# Designing a minibinder for ribonuclease VapC

An arginine on a helix of the target, ribonuclease VapC from Betaproteobacteria, places a positive charge beside a largely nonpolar surface. A 94-residue minibinder meets this site with helices, loops and a short strand.

Target sequence: MSEVFLAEPPAIYLTRAPLVVDASLLAACVFGEEERDAAEARLRGFSLHAPGLIDYELTNVAVTRLRRNELTLENAVLALAEFSMMELERHAPVPEEVVTIASRYRLTAYDAAYLWLAGALKAPLATFDRQLASAASDYLGKLPAP

Starting binder: DARARLRRRIIRRLREQAEDVSDPEILAFVERLIEAARRGDEAAEEVLAQFLAYAVPPDDGDEDDDDDVIYVPYGTRNLSPEERLRLFADWVRQ

Predicted structure:
């Protein structure tokens, strides 16, 4: 009964730790790919973050599958509606900072935005893409420890 | 299932990171987390997942897990395994 005077709870217990996630990972969750169970297990317990371009990337996955007759329009609309309801925080990258990263690592602006965001949030990046992970490992590893 | 596989992998990676640790407080912390995760404690499983994502660099030689998500941690490139465990233990206590 004497613990009622705690000034503030620790920050880690108030919020889930942030995790930056890319389109490869979210597509596995959204479109029911074979990696879905592994992807969902790896996302559990985190606060999810991505650059706003994630919306266009996921939409393009659906469009590509429609063109290949791998997905019906009805199922694409349902999957994207579910995606829109996910707890995912979207961020607007800072263009002049993104271009610096893209130039340094020879990435597209789209890929560099993910590195930028993970650095800005001081958070890990989760991805299935080995090339993106390699660039992120060099970039994030060189930044000062929190 | 995918949760059980992830749990076994996390426990393996945690034991690898603790292999040369001599600090008894860090070893006790590691043992408490492993035991809680084995009991199915969901909070302990979340803490272990945070450890893997935040403190453990990607393993270049893990060829047994073809469908694996790669976590790329922030700011841990030049830290020893014991330093990573100590930072994580301090962070969890906050």
């Amino acid at each position: 009964m004497s613990e009622v005077f705690l000034a503030e709870p620790p920050a880690i217990y108030l919020t889930r730790a942030p995790l930056v996630v890319d389109a490869s990972l979210l597509a596995a969750c959204v479109f029911g790919e074979e990696e879905r169970d592994a992807a969902e297990a790896r996302l559990r317990g985190f606060s999810l973050h991505a650059p706003g371009l994630i919306d266009y990337e996921l939409t393009n996955v659906a469009v590509t599958r429609l063109r290949r007759n791998e997905l019906t329009l009805e199922n694409a609309v349902l999957a994207l509606a579910e995606f829109s309801m996910m707890e995912l925080e979207r961020h607007a990258p800072v263009p002049e900072e993104v271009v610096t990263i893209a130039s340094r690592y020879r990435l597209t602006a789209y890929d560099a935005a993910y590195l930028w965001l993970a650095g800005a949030l001081k958070a890990p990046l989760a991805t299935f893409d080995r090339q993106l992970a390699s660039a992120a490992s060099d970039y994030l590893g060189k930044l000062p420890a929190p | 299932d995918a949760r059980a596989r992830l749990r076994r992998r996390i426990i393996r990676r945690l034991r690898e990171q603790a292999e040369d640790v001599s600090d008894p407080e860090i070893l006790a912390f590691v043992e408490r987390l492993i035991e809680a995760a084995r009991r199915g404690d969901e909070a302990a499983e979340e803490v272990l997942a945070q450890f893997l994502a935040y403190a453990v660099p990607p393993d270049d030689g893990d060829e047994d897990d073809d469908d694996d998500v790669i976590y790329v941690p922030y700011g841990t490139r030049n830290l020893s395994p014991e330093e990573r465990l100590r930072l994580f233990a301090d962070w969890v206590r906050q």

All structures and binding outcomes here come from computation, and none has been measured. Each candidate carries edits to the parent, the best binder so far.

## 1. Candidate P58Y

Is complex formation favoured or disfavoured by P58Y?

Prediction: Neither; the parent stays.

The binder's loop residue Pro58 has no lasting target contact. Tyrosine reaches target Ala133 and Ser137, but the added contact brings no clear benefit here.

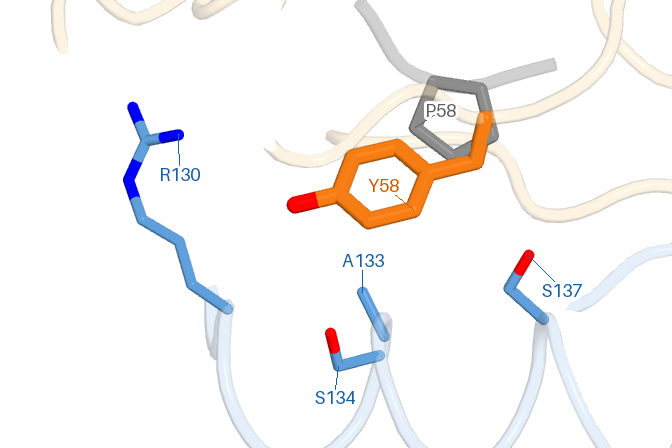
P58Y near target Ala133 and Ser137, with the old side chain gray, the new one orange and target residues blue. Dashes in these pictures mark polar contacts in a single prediction; only those that persist from model to model count as bonds in the text.

## 2. Candidate V69I and R77E

Do V69I and R77E leave binding unchanged?

Prediction: Yes, about unchanged, so neither is kept.

Binder Ile69 retains valine's contacts with target Leu25, Arg42, Ala126 and Phe128, but loses a backbone hydrogen bond. Binder Glu77 turns a salt bridge with target Asp138 into a like-charge pairing, while gaining a backbone hydrogen bond with Gly141 and removing a positive charge near Lys142. The pose shifts, and gains and losses may cancel.

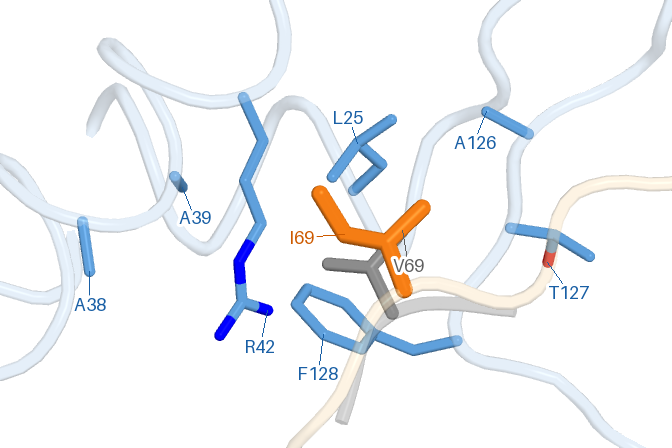
V69I near target Leu25, Arg42, Ala126 and Phe128.

## 3. Candidate A49N and L52E

What is the binding outcome of A49N with L52E?

Prediction: An improvement; this becomes the parent.

Both edits lie in the binder's third helix. Asn49 keeps alanine's contact with target Phe46 and adds hydrogen bonds to the target backbone at Ala41 and Arg44. Where leucine only grazes target Arg42, binder Glu52 forms a salt bridge. Both plausibly suit this polar patch, though their contributions cannot be separated.

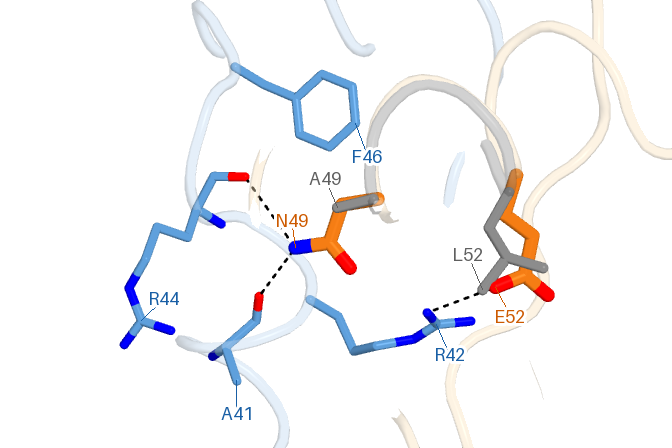
A49N and L52E near target Ala41, Arg42, Arg44 and Phe46.

## 4. Candidate L33W and A53F

Would L33W and A53F make binding worse or better?

Prediction: Worse; both are dropped.

Trp33, in the binder's second helix, finds a new contact with target Pro9. Binder Ala53 rests against target Phe46 and Pro124, whereas phenylalanine keeps only Pro124. The pose shifts and binder Tyr54 loses its hydrogen bond to target Pro18, suggesting that the added bulk unseats the third helix.

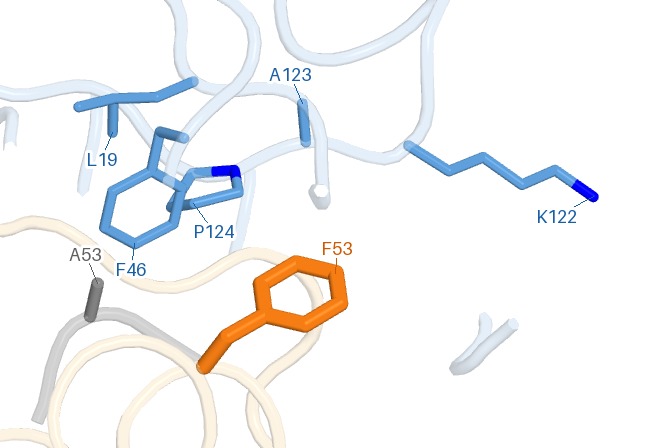
A53F near target Phe46 and Pro124.

## 5. Candidate P73W

Imagine a binder differing from the parent only by P73W. How would its affinity compare?

Prediction: Far lower; the parent stays.

Binder Pro73 follows the strand and only brushes target Pro124, Leu140 and Gly141. Tryptophan adds little there, and binder Tyr74 loses contact with target Gly119. The contact changes hardly explain so large a drop; proline's rigid ring may hold the loop in shape.

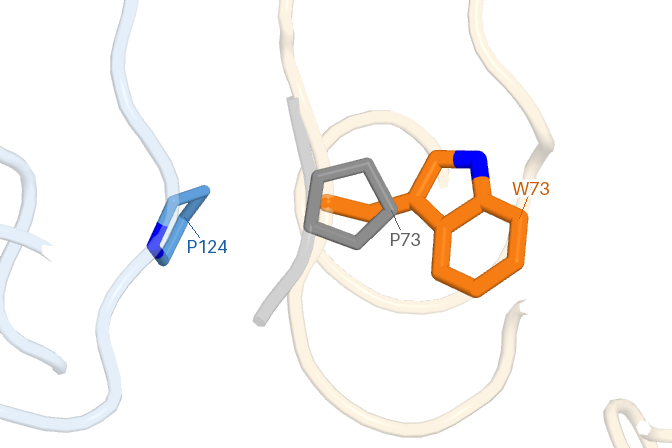
P73W beside target Pro124.

## 6. Candidate R32Q and P58Y

Does the candidate with R32Q and P58Y lose or gain affinity?

Prediction: It gains affinity and becomes the parent.

Binder Tyr58 again lies against target Ala133 and Ser137, and binder Ile70 gains contact with target Thr127. In the second helix, R32Q removes a charge and a faint contact with target Phe5. P58Y alone is neutral in the starting binder, so the gain may depend on R32Q or on the changed parent.

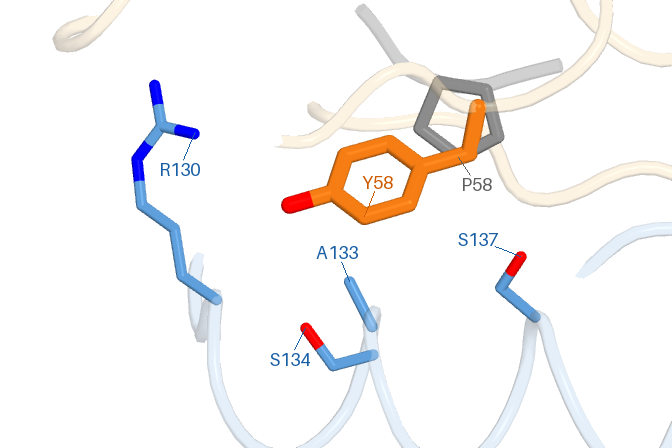
P58Y near target Arg130, Ala133, Ser134 and Ser137.

## 7. Candidate Y71E and G75Q

Is complex formation favoured or disfavoured by Y71E with G75Q?

Prediction: Strongly disfavoured; neither is kept.

The parent's strand residue Tyr71 nestles among target Leu19, Arg42, Phe46 and Ala126, and its loop residue Gly75 makes a backbone hydrogen bond with target Leu140. The candidate cannot be placed reliably, so its contacts are unknown. Burying a charge and replacing a flexible glycine are both plausible costs.

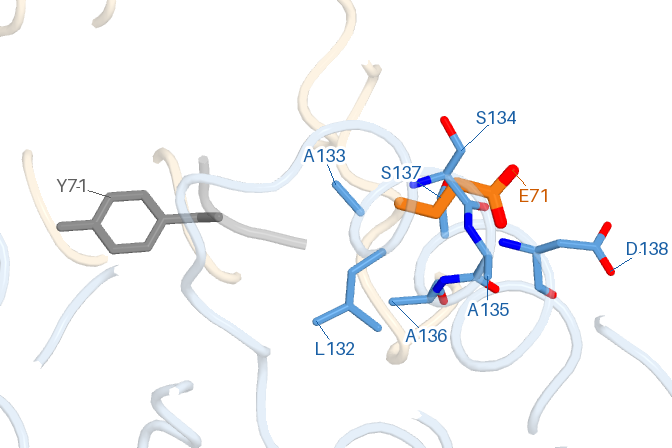
Y71E, with the candidate laid onto the parent's pose, near target Ala133, Ala136 and Ser137.

## 8. Candidate R9E and Y58Q

Do R9E and Y58Q leave binding unchanged?

Prediction: No, binding goes down; the parent stays.

R9E removes a first-helix positive charge near target Arg42, but the glutamate finds no steady partner. Binder Gln58 only skims target Ala133 and Ser137. Losing tyrosine's broad ring may outweigh any relief from repulsion.

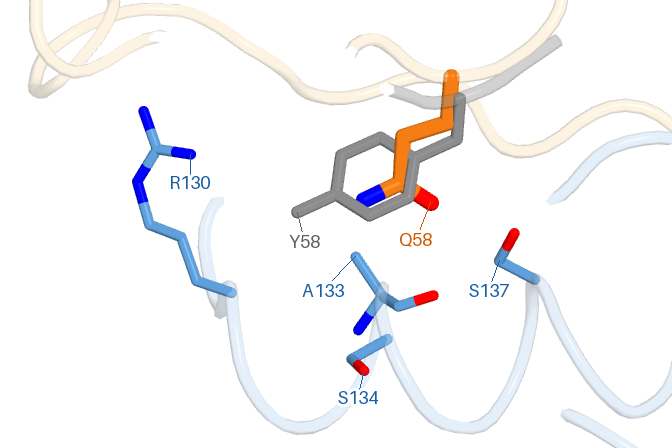
Y58Q near target Ala133 and Ser137.

## 9. Candidate R39H and Q94Y

What is the binding outcome of R39H with Q94Y?

Prediction: A reduction; both are dropped.

Binder position 39, in the second helix, has no steady target contact with either side chain. At the binder's end, Tyr94 gains only a glancing contact with target Phe5. The contacts do not explain this result.

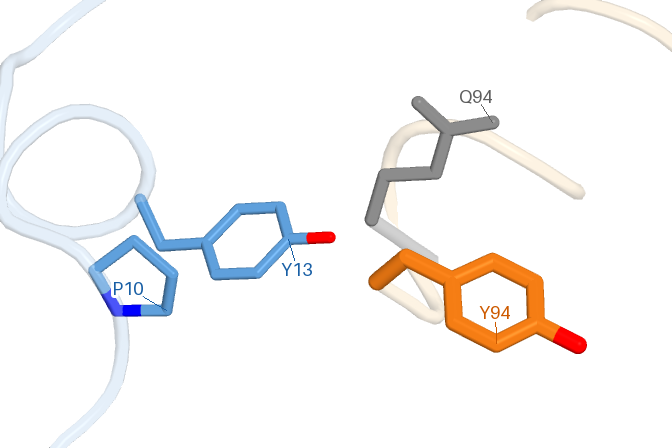
Q94Y near target Pro10 and Tyr13.

## 10. Candidate Y58Q and D66E

Would Y58Q and D66E make binding worse or better?

Prediction: Worse; the parent stays.

Binder Gln58 keeps contact with target Ala133 but loses Ser137, while binder loop position 66 grazes target Arg130 with either acid. Y58Q now accompanies two predicted declines, which suggests the ring matters, although neither candidate isolates it.

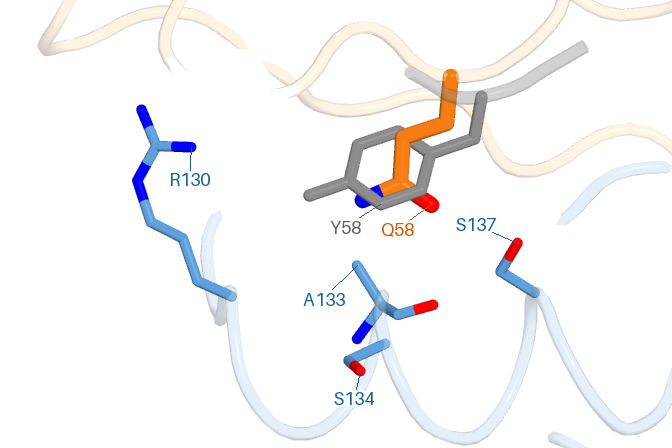
Y58Q near target Arg130, Ala133 and Ser137.

## 11. Candidate Y54F and V72A

Imagine the parent with only Y54F and V72A added. How would its affinity compare?

Prediction: Far lower; neither is kept.

Binder Tyr54, in the third helix, touches target Ala17, Phe46 and Pro124 and hydrogen-bonds to the Pro18 backbone. Phenylalanine lacks the hydroxyl and holds none of these contacts. In the binder's strand, Ala72 still pairs with target Leu125 but no longer reaches Ala133. Either loss could contribute.

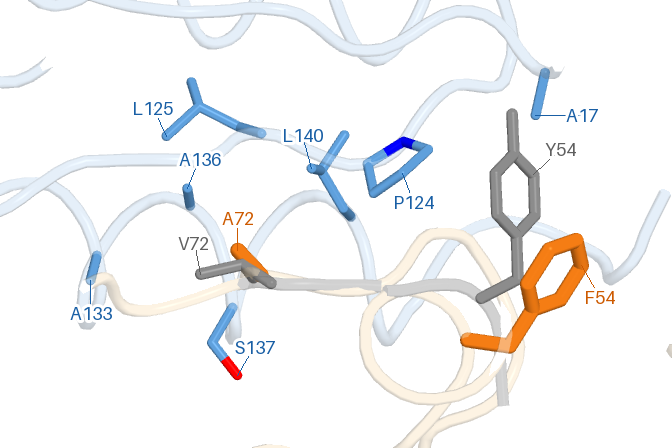
V72A and Y54F near target Ala17, Pro124, Leu125 and Ala133.

## 12. Candidate D65W and Y71W

Does the candidate with D65W and Y71W lose or gain affinity?

Prediction: It loses affinity; the parent stays.

The binder's loop residue Trp65, like aspartate, makes only marginal contact. Binder Trp71 gives up tyrosine's contact with target Leu19 and its hydrogen bond to the Arg42 backbone. Binder Asn49 and Glu52 also lose their bonds to that arginine, so the larger rings may disturb its surroundings.

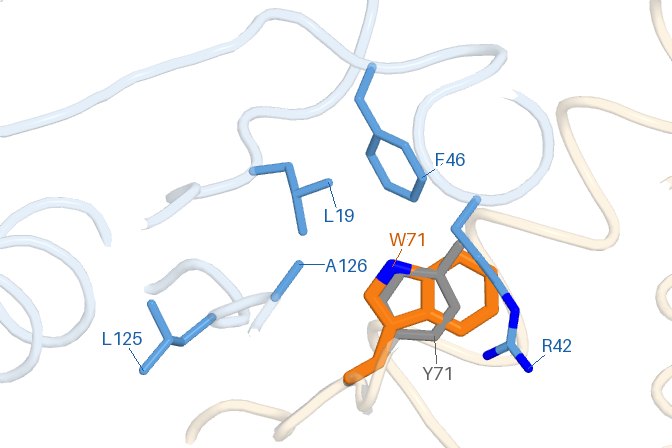
Y71W near target Leu19, Arg42, Phe46 and Ala126.

## 13. Candidate Y54V and G75H

Is complex formation favoured or disfavoured by Y54V with G75H?

Prediction: Disfavoured; both are dropped.

Binder His75 keeps the backbone bond with target Leu140, adds a hydrogen bond to Leu143 and lies along Pro144 to Pro146. Binder Val54, however, loses all of tyrosine's contacts, which probably outweighs these additions.

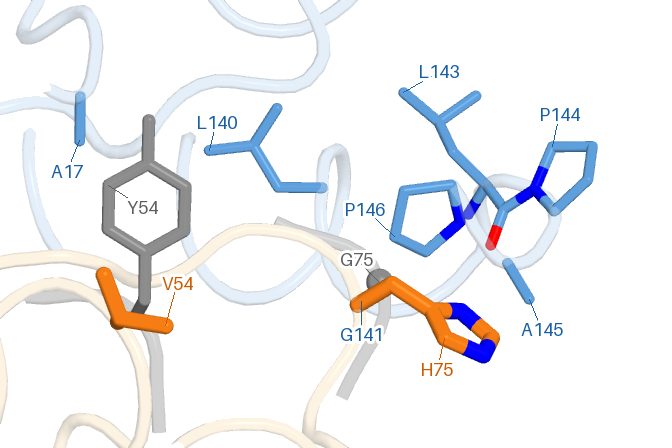
G75H and Y54V near target Ala17, Leu140 and Leu143 to Pro146.

## 14. Candidate E45D

Does E45D leave binding unchanged?

Prediction: No, binding goes up; this becomes the parent.

Shortening this third-helix side chain removes a salt bridge with target Arg44 and leaves no steady contact. Meanwhile, binder Gln50 gains contact with target Ala17, and binder Arg3 no longer sits near the like charge of target Arg44. The benefit may therefore be indirect.

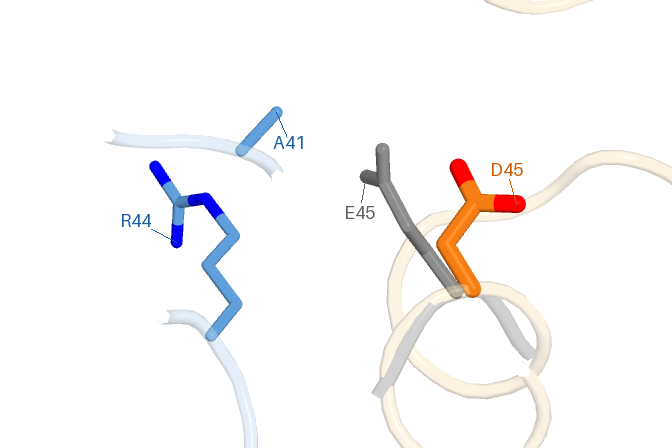
E45D near target Ala41 and Arg44.

## 15. Candidate I70A and R77E

What is the binding outcome of I70A with R77E?

Prediction: No meaningful shift; the parent stays.

Binder Ala70 loses isoleucine's packing against target Thr127, Arg130 and Ala133 but preserves the backbone pairing with Thr127. Binder Glu77 trades the salt bridge to target Asp138 for a backbone bond with Gly141. New hydrogen bonds from binder Asp65 and Asp68 to target Arg130 may compensate.

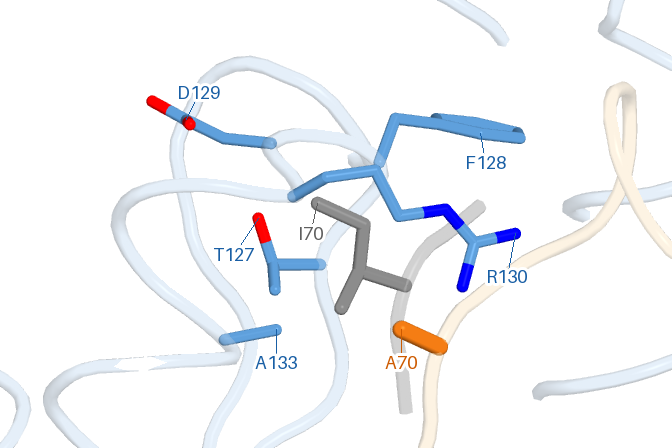
I70A near target Thr127, Arg130 and Ala133.

## 16. Candidate V69S

Would V69S make binding worse or better?

Prediction: Worse; valine stays.

Just before the strand, binder Val69 sits against target Leu25, Arg42 and Phe128. Small, polar serine holds none of these contacts, and binder Asp68 loses its salt bridge with target Arg42. This spot appears to need a nonpolar side chain.

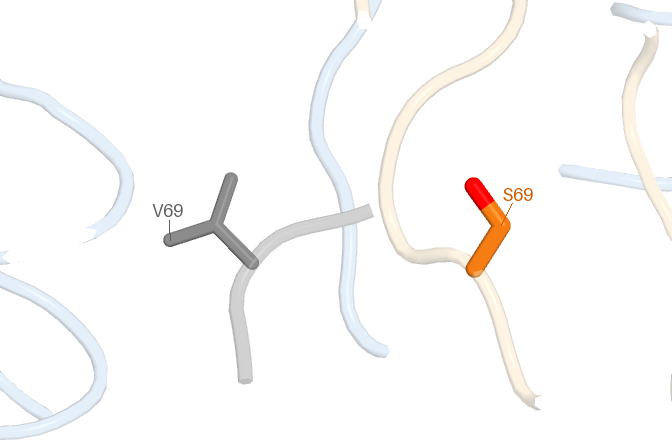
V69S, with the parent laid onto the candidate's pose.

## 17. Candidate V69I and Y71F

Imagine a binder differing from the parent only by V69I and Y71F. How would its affinity compare?

Prediction: Roughly unchanged; the parent stays.

Binder Ile69 keeps valine's contacts and adds target Ala39. Binder Phe71 retains target Leu19 and Ala126 but loses Phe46 and Arg42, hydrogen bonds included. The hydroxyl seems dispensable, at least alongside isoleucine.

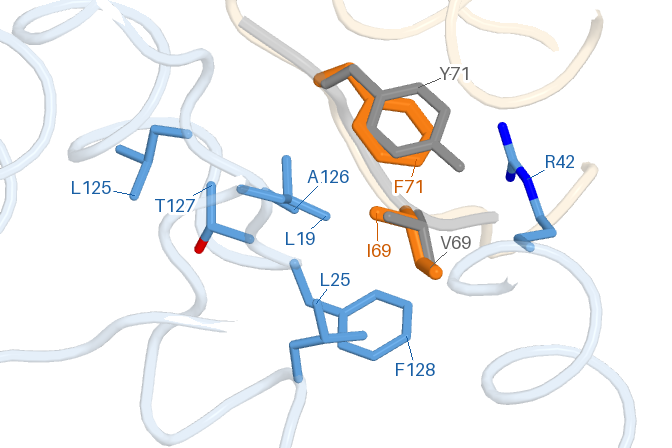
V69I and Y71F near target Leu19, Leu25, Arg42, Ala126 and Phe128.

## What this target wants

The best design is candidate 14, carrying R32Q, E45D, A49N, L52E and P58Y. It is predicted to bind far better than the start, with a confidently modelled interface.

Final binder: DARARLRRRIIRRLREQAEDVSDPEILAFVEQLIEAARRGDEAADEVLNQFEAYAVPYDDGDEDDDDDVIYVPYGTRNLSPEERLRLFADWVRQ

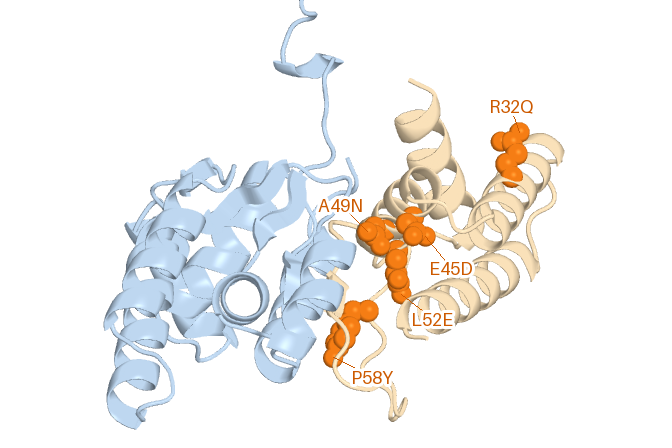
The final complex, with the target pale blue, the binder pale orange and side chains that differ from the start as orange spheres.

The predictions favour a binder strand whose backbone at positions 70 and 72 pairs with target Thr127 and Leu125. Around it, they favour valine or isoleucine at binder position 69, tyrosine or possibly phenylalanine at 71, and proline at 73. The side chain at 70 seems more forgiving. Binder Tyr74 also makes broad contact, though no edit tests it.

Evidence from paired edits supports binder Asn49 for hydrogen bonding and Glu52 for charge pairing around target Arg42. It also supports a small residue at binder position 53, tyrosines at 54 and 58, and valine at 72. At binder position 45, a single edit favours aspartate over glutamate.

The predictions argue against serine at binder position 69 and tryptophan at 73. Less directly, they discourage bulk at 53, a charge or an oversized ring at 71, and giving up the tyrosine at 54 or 58.